Mutating an antibody Fv against a four helix bundle protein from Bacteroidota

A single phenylalanine was the only aromatic residue in the site that this antibody Fv faced. It sat on a helix of the target, a four helix bundle protein from Bacteroidota, among charged side chains and close to two loops. All structures and binding outcomes described here came from computation rather than measurement.

Target sequence: MKMSNADFNEQLRRRTKDFALKVIFLSNDLPRIESAKILARQLVRSATSVAANFRSACRGRSKAEFFSKICIVVEEADETQFWLEMLQDSNIVTDERISQLHNEISQILAITTTIKHKIQSQQ

Starting Fv, heavy chain (HC) and light chain (LC): VH: QVQLQQSGTELMRPGASVKISCKAFGYNFNHYLLNWMKQRPGQGLDWIGYIYPYDELKTNNRKFKGKATLTVDRSSSTAYMELSSLTSEDSAVYYCARRAEINSGFEYWGQGTLVTVSA VL: DIVLTQSPTYLAVSLGQRATISCRASESLSSNDFNLLHWYQQKPGQPPKLLIYRASNLASGIPARFSGSGSRTDFTLTINPVETDDVATYYCQQNKNTPFTFGSGTKLEIK

Co-folded model of the target and the binder:
């Protein structure tokens, strides 16, 4: 069955919120070292920003507002992916949850980038 | 204070199934992996697997595939392990445990649940 | 699966002396600068108690006479001096890769 734009946006809104919650929970489990605390702050800020801005995009009153919020979502998703890579590559996190989160944000980044480019091509 | 309280001793017959519980106190149950271990009398420990209560992500030791099923009840902060098709080889003490943090060992342990399987 | 080989299986040590327990891994437990090898003490009827995490870090509430060393594949738990309260079985454990695995144990006794 073909999914409507409203159904797709609702699923992605729930998906981005769920992702942000998992990031928060992972951050609470990190080793109590200064580098982990600093990286966790950056990661939580950017991950929650992805969810908050996508939610805002769905409630936007115009195509221009939607596009503006989607651009922010793409930027914050890319930044979130970077912070997850920093945690992984520094070996602060060796838990399977880190690779799960990295894969998830990579998919969110790809999806939101496609949405952004589709809107640009319609201008 | 982090605390894990397990259900009591189980005396079982071969071929039956048993479900043991591990209730968590003093921390947010949904935020941390919960692990299970088996220890046969006078022997070492086998890691059975873990479950992430938030989304039920599981990783099981293949040694226990089809034997042990891990579940959670998030509303009661309780983890469960079901052992199926019991044999004498399943007679052991079973522990739930949690790491203090990622990359650490298991800091918090339940008191253990003895399962005895005899004809 | 990563196999952990402990030696000796049984260890008898006089009060006040040093006990040394070895754990050898079938592959490196290093993950960058971390060695994901942990040590536990277990007394009969009790769950294991974490002594040392990440090869050399003393767990909360554990006396300083317990120490850990080693890297990659070769690890050592040292108890110095040995006291009567140390009569127990000691296990090493890795959580670098699933399945997480334990050594077969070392039973410490007082001579």
């Amino acid at each position: 069955m073909k999914m409507s734009n409203a159904d797709f946006n609702e699923q992605l809104r729930r998906r981005t919120k769920d992702f942000a919650l998992k990031v928060i929970f992972l951050s609470n489990d990190l080793p109590r070292i200064e580098s982990a605390k600093i990286l966790a702050r950056q990661l939580v800020r950017s991950a929650t920003s992805v969810a908050a801005n996508f939610r805002s995009a769905c409630r936007g009153r115009s195509k221009a507002e939607f596009f503006s919020k989607i651009c922010i979502v793409v930027e914050e998703a890319d930044e979130t992916q970077f912070w997850l890579e920093m945690l992984q590559d520094s070996n602060i996190v060796t838990d399977e949850r880190i690779s799960q989160l990295h894969n998830e944000i990579s998919q969110i980044l790809a999806i939101t980038t496609t949405i952004k480019h589709k809107i640009q091509s319609q201008q | 204070q982090v605390q894990l309280q397990q259900s009591g001793t189980e005396l079982m017959r071969p071929g039956a199934s048993v479900k043991i519980s591990c209730k968590a106190f003093g921390y947010n149950f949904n935020h941390y992996l919960l692990n299970w271990m088996k220890q046969r009398p006078g022997q070492g420990l086998d890691w059975i697997g873990y479950i992430y209560p938030y989304d039920e992500l599981k990783t099981n030791n293949r040694k226990f595939k089809g034997k042990a099923t891990l579940t959670v009840d998030r509303s009661s902060s309780t983890a469960y392990m079901e052992l199926s098709s019991l044999t004498s080889e399943d007679s052991a003490v079973y522990y739930c445990a949690r790491r203090a943090e990622i990359n650490s060992g298991f800091e918090y342990w339940g008191q253990g649940t003895l399962v005895t399987v005899s004809a | 699966d990563i196999v952990l080989t402990q030696s000796p299986t049984y260890l008898a040590v006089s009060l006040g002396q040093r006990a040394t327990i070895s754990c050898r891994a079938s592959e490196s437990l290093s993950s960058n600068d971390f060695n994901l090898l942990h040590w536990y003490q277990q007394k009969p009827g009790q769950p294991p108690k974490l002594l040392i995490y990440r090869a050399s870090n003393l767990a909360s509430g554990i006396p300083a006479r317990f120490s850990g060393s080693g890297s990659r594949t070769d690890f050592t738990l040292t108890i110095n001096p040995v006291e009567t309260d140390d009569v127990a079985t000691y296990y090493c454990q890795q959580n670098k890769n699933t399945p997480f695995t334990f050594g077969s144990g070392t039973k410490l006794e007082i001579k």

Residues are numbered sequentially along each chain, not by an antibody scheme. The phenylalanine, target F25, was met by HC H31 and HC Y54, while HC D55 formed a salt bridge with target K22 one turn away. CDR-H3 reached the target loops around P31 and T94, and CDR-L1 lay alongside. Each variant was built on the best design so far, called the baseline, and compared with it.

The first variant combined HC H31I with HC D55S and was predicted to bind far worse. No reliable pose emerged, so there were no new contacts to inspect. Isoleucine removed the ring that had rested on target F25, and serine removed the negative charge that had paired with target K22. Either loss could have mattered, and the starting design remained the baseline.

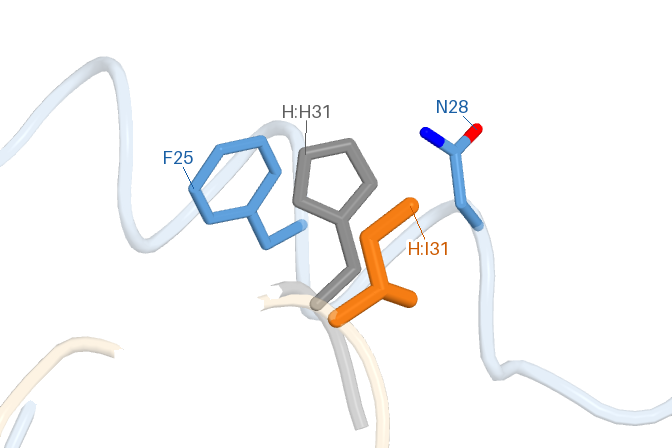
HC H31I near target F25 and N28, with the old side chain in gray, the new one in orange and target residues in blue. Throughout, dashed lines are the polar contacts of just the one model drawn; the text counts only contacts that most of the models share.

HC Y32H together with HC E101R was predicted to strengthen binding. HC Y32 had packed against target D29, which the smaller histidine only grazed. HC E101 had lain against target P31 and made both a salt bridge and a backbone hydrogen bond with target R32. Arginine instead hydrogen bonded to the backbone of target N28 and packed along R32, despite their like charges. HC L57 also picked up target Q100. The new contacts may have outweighed the lost charge pair, although neither mutation could be credited alone. Both entered the baseline.

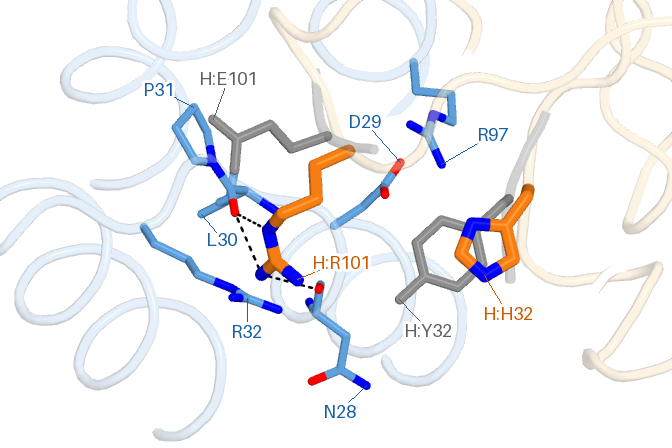
HC E101R and HC Y32H with target N28, D29, L30, P31, R32 and R97.

With HC L57M and LC F34L, the modelled interface deteriorated. HC L57 had covered target E96, R97 and Q100, and methionine kept only the latter two. LC F34 had packed against target P31 and I33, whereas the shorter leucine merely brushed I33 and I92. HC I102 gained target L26, and LC N32 gained a hydrogen bond to the backbone of target S90, but these apparently did not repay the thinner packing. The baseline was kept.

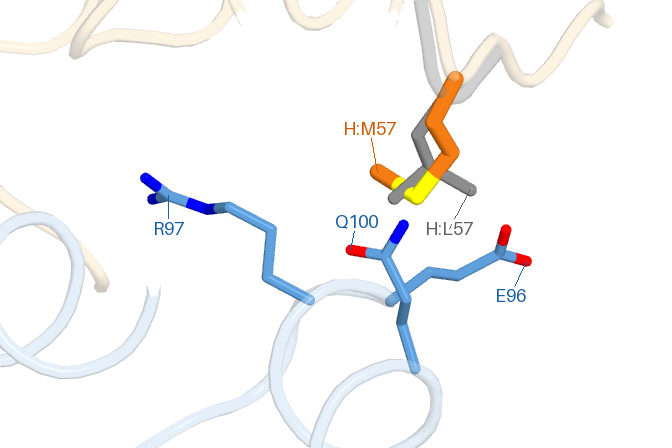
HC L57M beside target E96, R97 and Q100.

The pair HC R101E and HC N103R was predicted to bind worse. The restored glutamate lost the hydrogen bond to target N28 and touched only P31, without recovering its original salt bridge. HC N103 had packed on target P31 and hydrogen bonded to T94 and the backbone of I92. Arginine kept the T94 bond, switched to the backbone of N91 and packed more widely, while LC S31 lost its own bond to that backbone. A better-connected side chain thus did not ensure a better design, and both mutations were dropped.

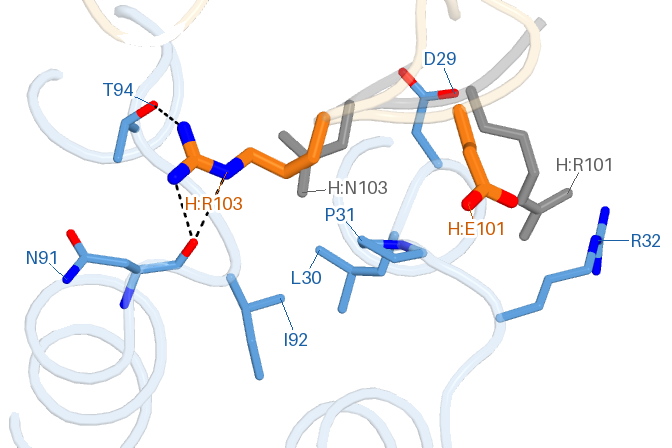
HC N103R and HC R101E with target D29, L30, P31, R32, N91, I92 and T94.

Introducing HC T59K and HC I102Y was predicted to weaken binding greatly, and the complex could not be modelled with confidence. HC T59 had been only marginally in contact with target E96. HC I102 was more central, packing against target D29, V93 and D95 and joining its backbone to that of D29 by a hydrogen bond. A tyrosine ring may have been too bulky for that space, though the lysine could also have contributed. Neither was retained.

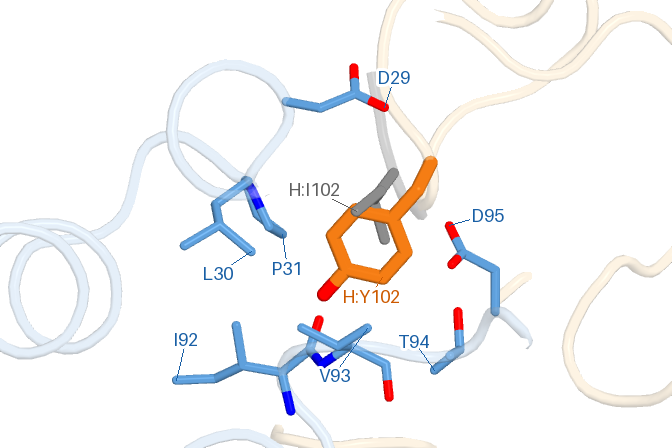
HC I102Y, laid onto the earlier design's pose, among target D29, L30, P31, I92, V93, T94 and D95.

For HC I102F with LC F34Y, predicted binding was far worse, again without a trustworthy pose. Phenylalanine lacks the tyrosine hydroxyl, so the two results together pointed to ring bulk as a possible problem at HC position 102. The LC mutation, however, added a polar group to a ring that had lain against nonpolar target P31 and I33, which offered a second explanation. The baseline stood.

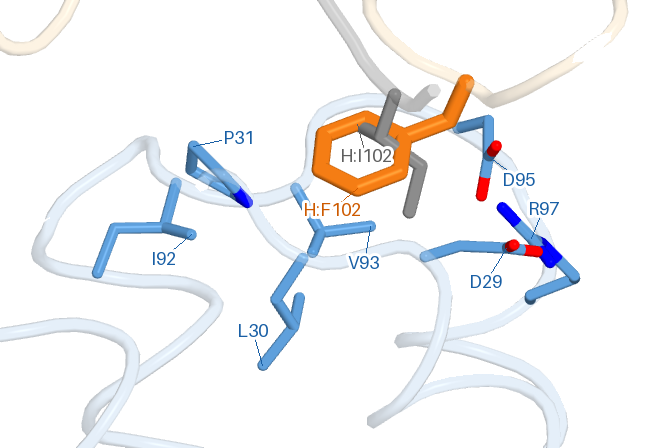
HC I102F among target D29, L30, P31, I92, V93, D95 and R97.

The modelled interface deteriorated sharply with HC H31W and HC R101Q. Tryptophan packed on target F25 just as histidine had, reaching no new partner. Glutamine gave up the hydrogen bond to target N28 and made only glancing contact from D29 to R32, probably because it lacked arginine's reach. HC L57 also lost target R97, and HC N103 lost target P31, suggesting a wider loosening. The variant was discarded.

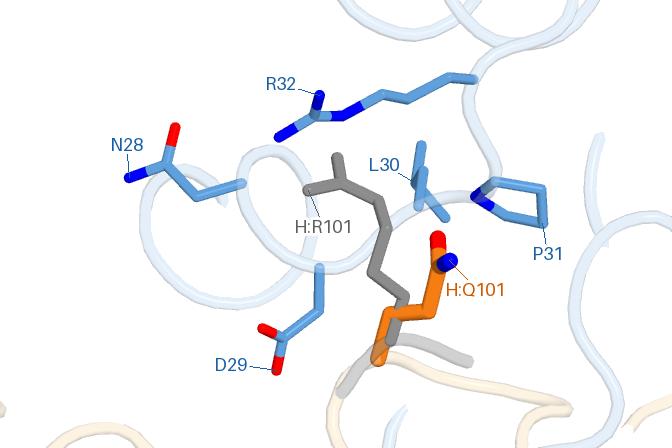
HC R101Q beside target N28, D29, L30, P31 and R32.

A variant carrying HC Y50K and HC R101K was predicted to weaken binding. HC Y50 had packed against target E96 and hydrogen bonded to its backbone, and lysine replaced both contacts with a salt bridge to the same residue. Exposed salt bridges compete with water and often repay little. At HC position 101, lysine preserved the charge and the bond to target N28 but packed on D29 instead of R32. The loss of a ring, of the flat guanidinium group, or of both may have been responsible, and the baseline was unchanged.

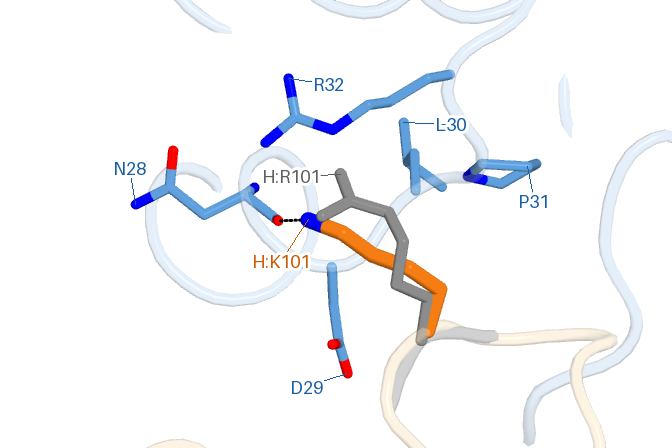
HC R101K with target N28, D29, L30, P31 and R32.

When HC D55S was paired with HC R101E, the design was predicted to bind much worse and found no dependable pose. In the baseline, HC D55 held target K22 by a salt bridge and target Q100 by a hydrogen bond. Earlier designs with glutamate at HC position 101 had kept a pose, whereas both with HC D55S had lost it, so suspicion fell mainly on removing the aspartate. These mutations were set aside.

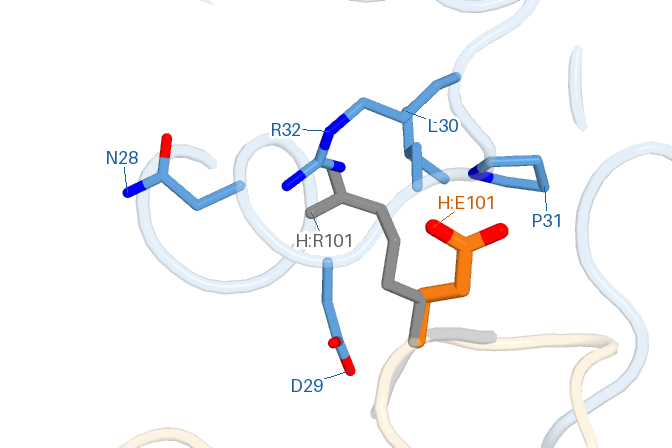
HC R101E near target N28, D29, L30, P31 and R32.

HC D55Y and LC T98S were together predicted to weaken binding severely, leaving the placement of the Fv uncertain. LC T98 had scarcely touched target E96, and serine was a mild substitute. Tyrosine at HC position 55 added bulk and removed the charge. Since small and large neutral replacements had fared alike, the charge facing target K22 seemed the likelier requirement. The baseline was retained.

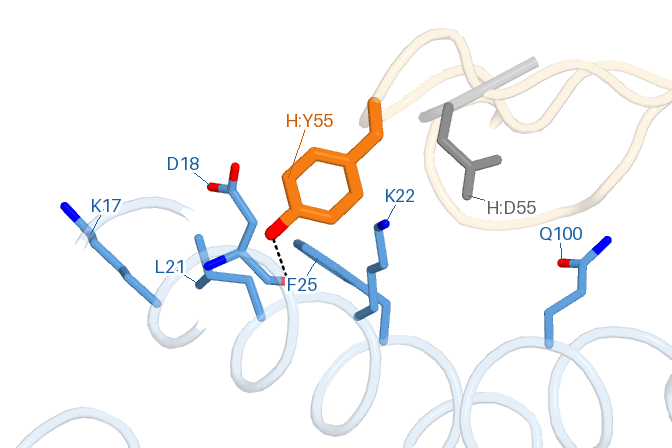
HC D55Y with target K17, D18, L21, K22, F25 and Q100.

Combining HC A100R with LC S31A left predicted binding about the same. Arginine only skimmed target D29, as alanine had, and formed no salt bridge. LC S31A removed the hydroxyl and lost the hydrogen bond to the backbone of target N91. That bond was probably dispensable, unless the two effects cancelled. Neither mutation was carried forward.

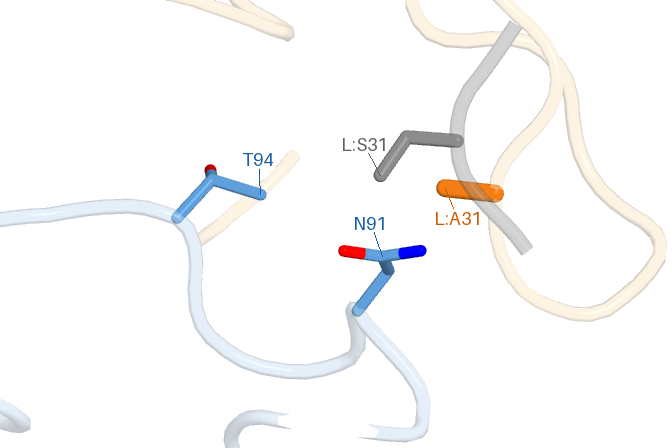
LC S31A near target N91 and T94.

The variant with HC H31W and HC I102Q was predicted to bind worse. Tryptophan again contacted only target F25. Glutamine kept the backbone hydrogen bond and the packing with target D29 and V93, and exchanged D95 for L30 and P31. HC Y50 and LC F34 also gained packing, so the contacts did not readily explain the decline. A polar amide may have suited this partly nonpolar spot less well than isoleucine, or the tryptophan may have been costly. The baseline stayed in place.

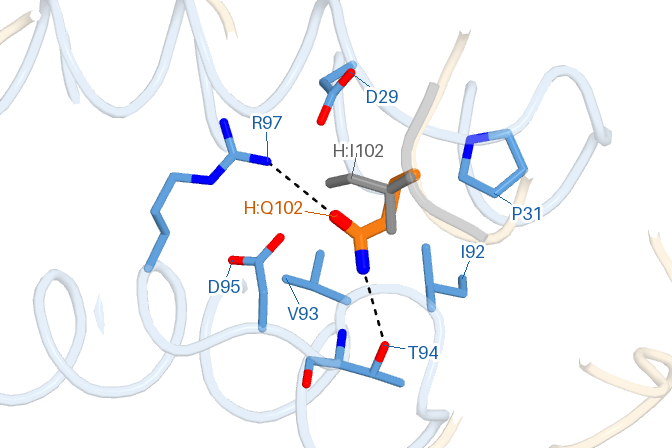
HC I102Q among target D29, P31, I92, V93, T94, D95 and R97.

With HC E56D and LC N95D, the modelled interface improved. HC position 56 had no stable target contact before or after. LC N95 had only grazed target T94, while the aspartate hydrogen bonded to it through its own backbone. HC Y50 gained packing on target D95, and HC R101 on target L30 and P31. Meanwhile, HC R99 lost its salt bridge to target D95, HC N103 left P31, and LC S31 lost its bond to N91. The benefit may have come from a small reseating of the loops, but the contacts gave no clear cause. Both mutations joined the baseline.

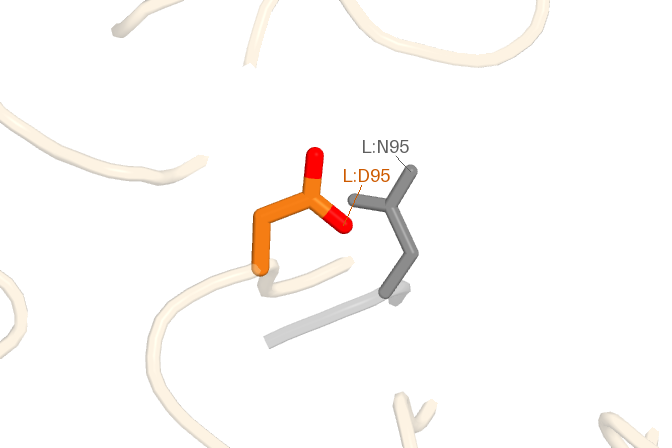
LC N95D, with no target residue close enough to be drawn.

HC L57F alongside LC S31D was predicted to weaken binding. Phenylalanine kept target E96 and Q100 but lost R97, so, like methionine, it covered less of the patch than leucine. The LC aspartate still packed on target N91 but lost the serine's hydrogen bond, which in this baseline went to the backbone of target S90. A carboxylate cannot normally donate to a carbonyl. New hydrogen bonds to target E96 from HC Y50 and HC T59 came as Y50 lost its backbone bond there and, with HC L33, its packing on target D95. The variant was not adopted.

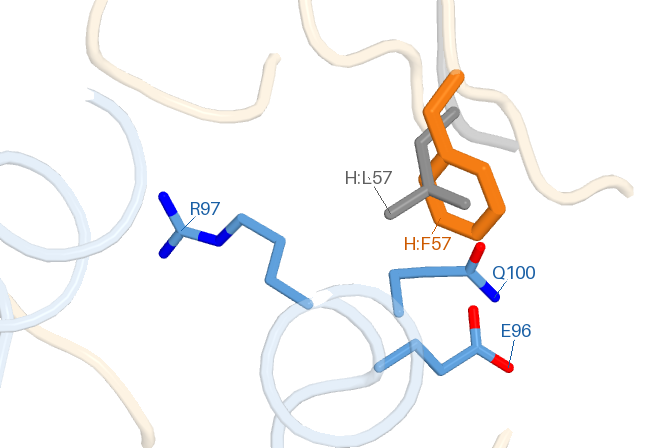
HC L57F beside target E96, R97 and Q100.

Pairing HC N103G with LC F34M was predicted to strengthen binding. Glycine gave up the asparagine's hydrogen bonds to target T94 and the backbones of N91 and I92, and made no lasting contact. LC F34 had by then been packing on target I33, N91 and I92, whereas methionine settled on P31 and I33. HC I102 gained target P31 and HC R101 gained target D29, although R101 lost its bond to N28 and HC H32 lost one to D29. Removing one side chain and making another flexible may have let the loops close around P31, but their shares could not be separated. Both were kept.

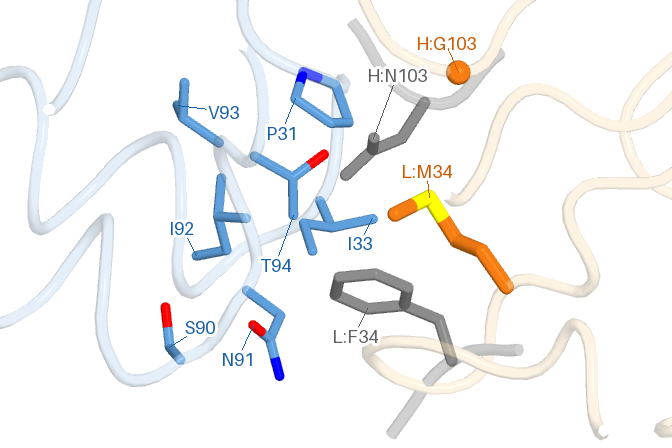
LC F34M and HC N103G with target P31, I33, S90, N91, I92, V93 and T94.

That variant was the best overall. It carried HC Y32H, E56D, E101R and N103G with LC F34M and N95D, had a confidently modelled interface, and was predicted to bind far better than the starting design.

Final Fv: VH: QVQLQQSGTELMRPGASVKISCKAFGYNFNHHLLNWMKQRPGQGLDWIGYIYPYDDLKTNNRKFKGKATLTVDRSSSTAYMELSSLTSEDSAVYYCARRARIGSGFEYWGQGTLVTVSA VL: DIVLTQSPTYLAVSLGQRATISCRASESLSSNDMNLLHWYQQKPGQPPKLLIYRASNLASGIPARFSGSGSRTDFTLTINPVETDDVATYYCQQDKNTPFTFGSGTKLEIK

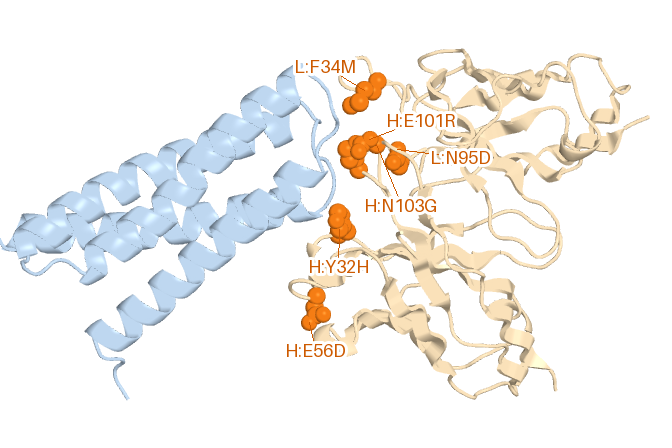
The final complex, with the target in pale blue, the binder in pale orange and side chains that differ from the start as orange spheres.

Because mutations always came in pairs, the preferences of this target remained inferences. Along the phenylalanine's helix, the predictions favored aspartate at HC 55 against target K22, with histidine at HC 31 on F25. The unmutated HC Y54 also packed there and hydrogen bonded to target D18. Around target D95, E96, R97 and Q100, they favored tyrosine at HC 50 and leucine at HC 57, supported by HC L33 and Y52. Near target D29, P31 and I33, they favored the long reach of arginine at HC 101, compact nonpolar isoleucine at HC 102, and glycine at HC 103 together with methionine at LC 34.

The predictions argued most strongly against neutral residues at HC 55 and aromatic rings at HC 102. They also gave no support to larger side chains at HC 31 or 57, or to choosing a mutation simply because it added a salt bridge or more contacts.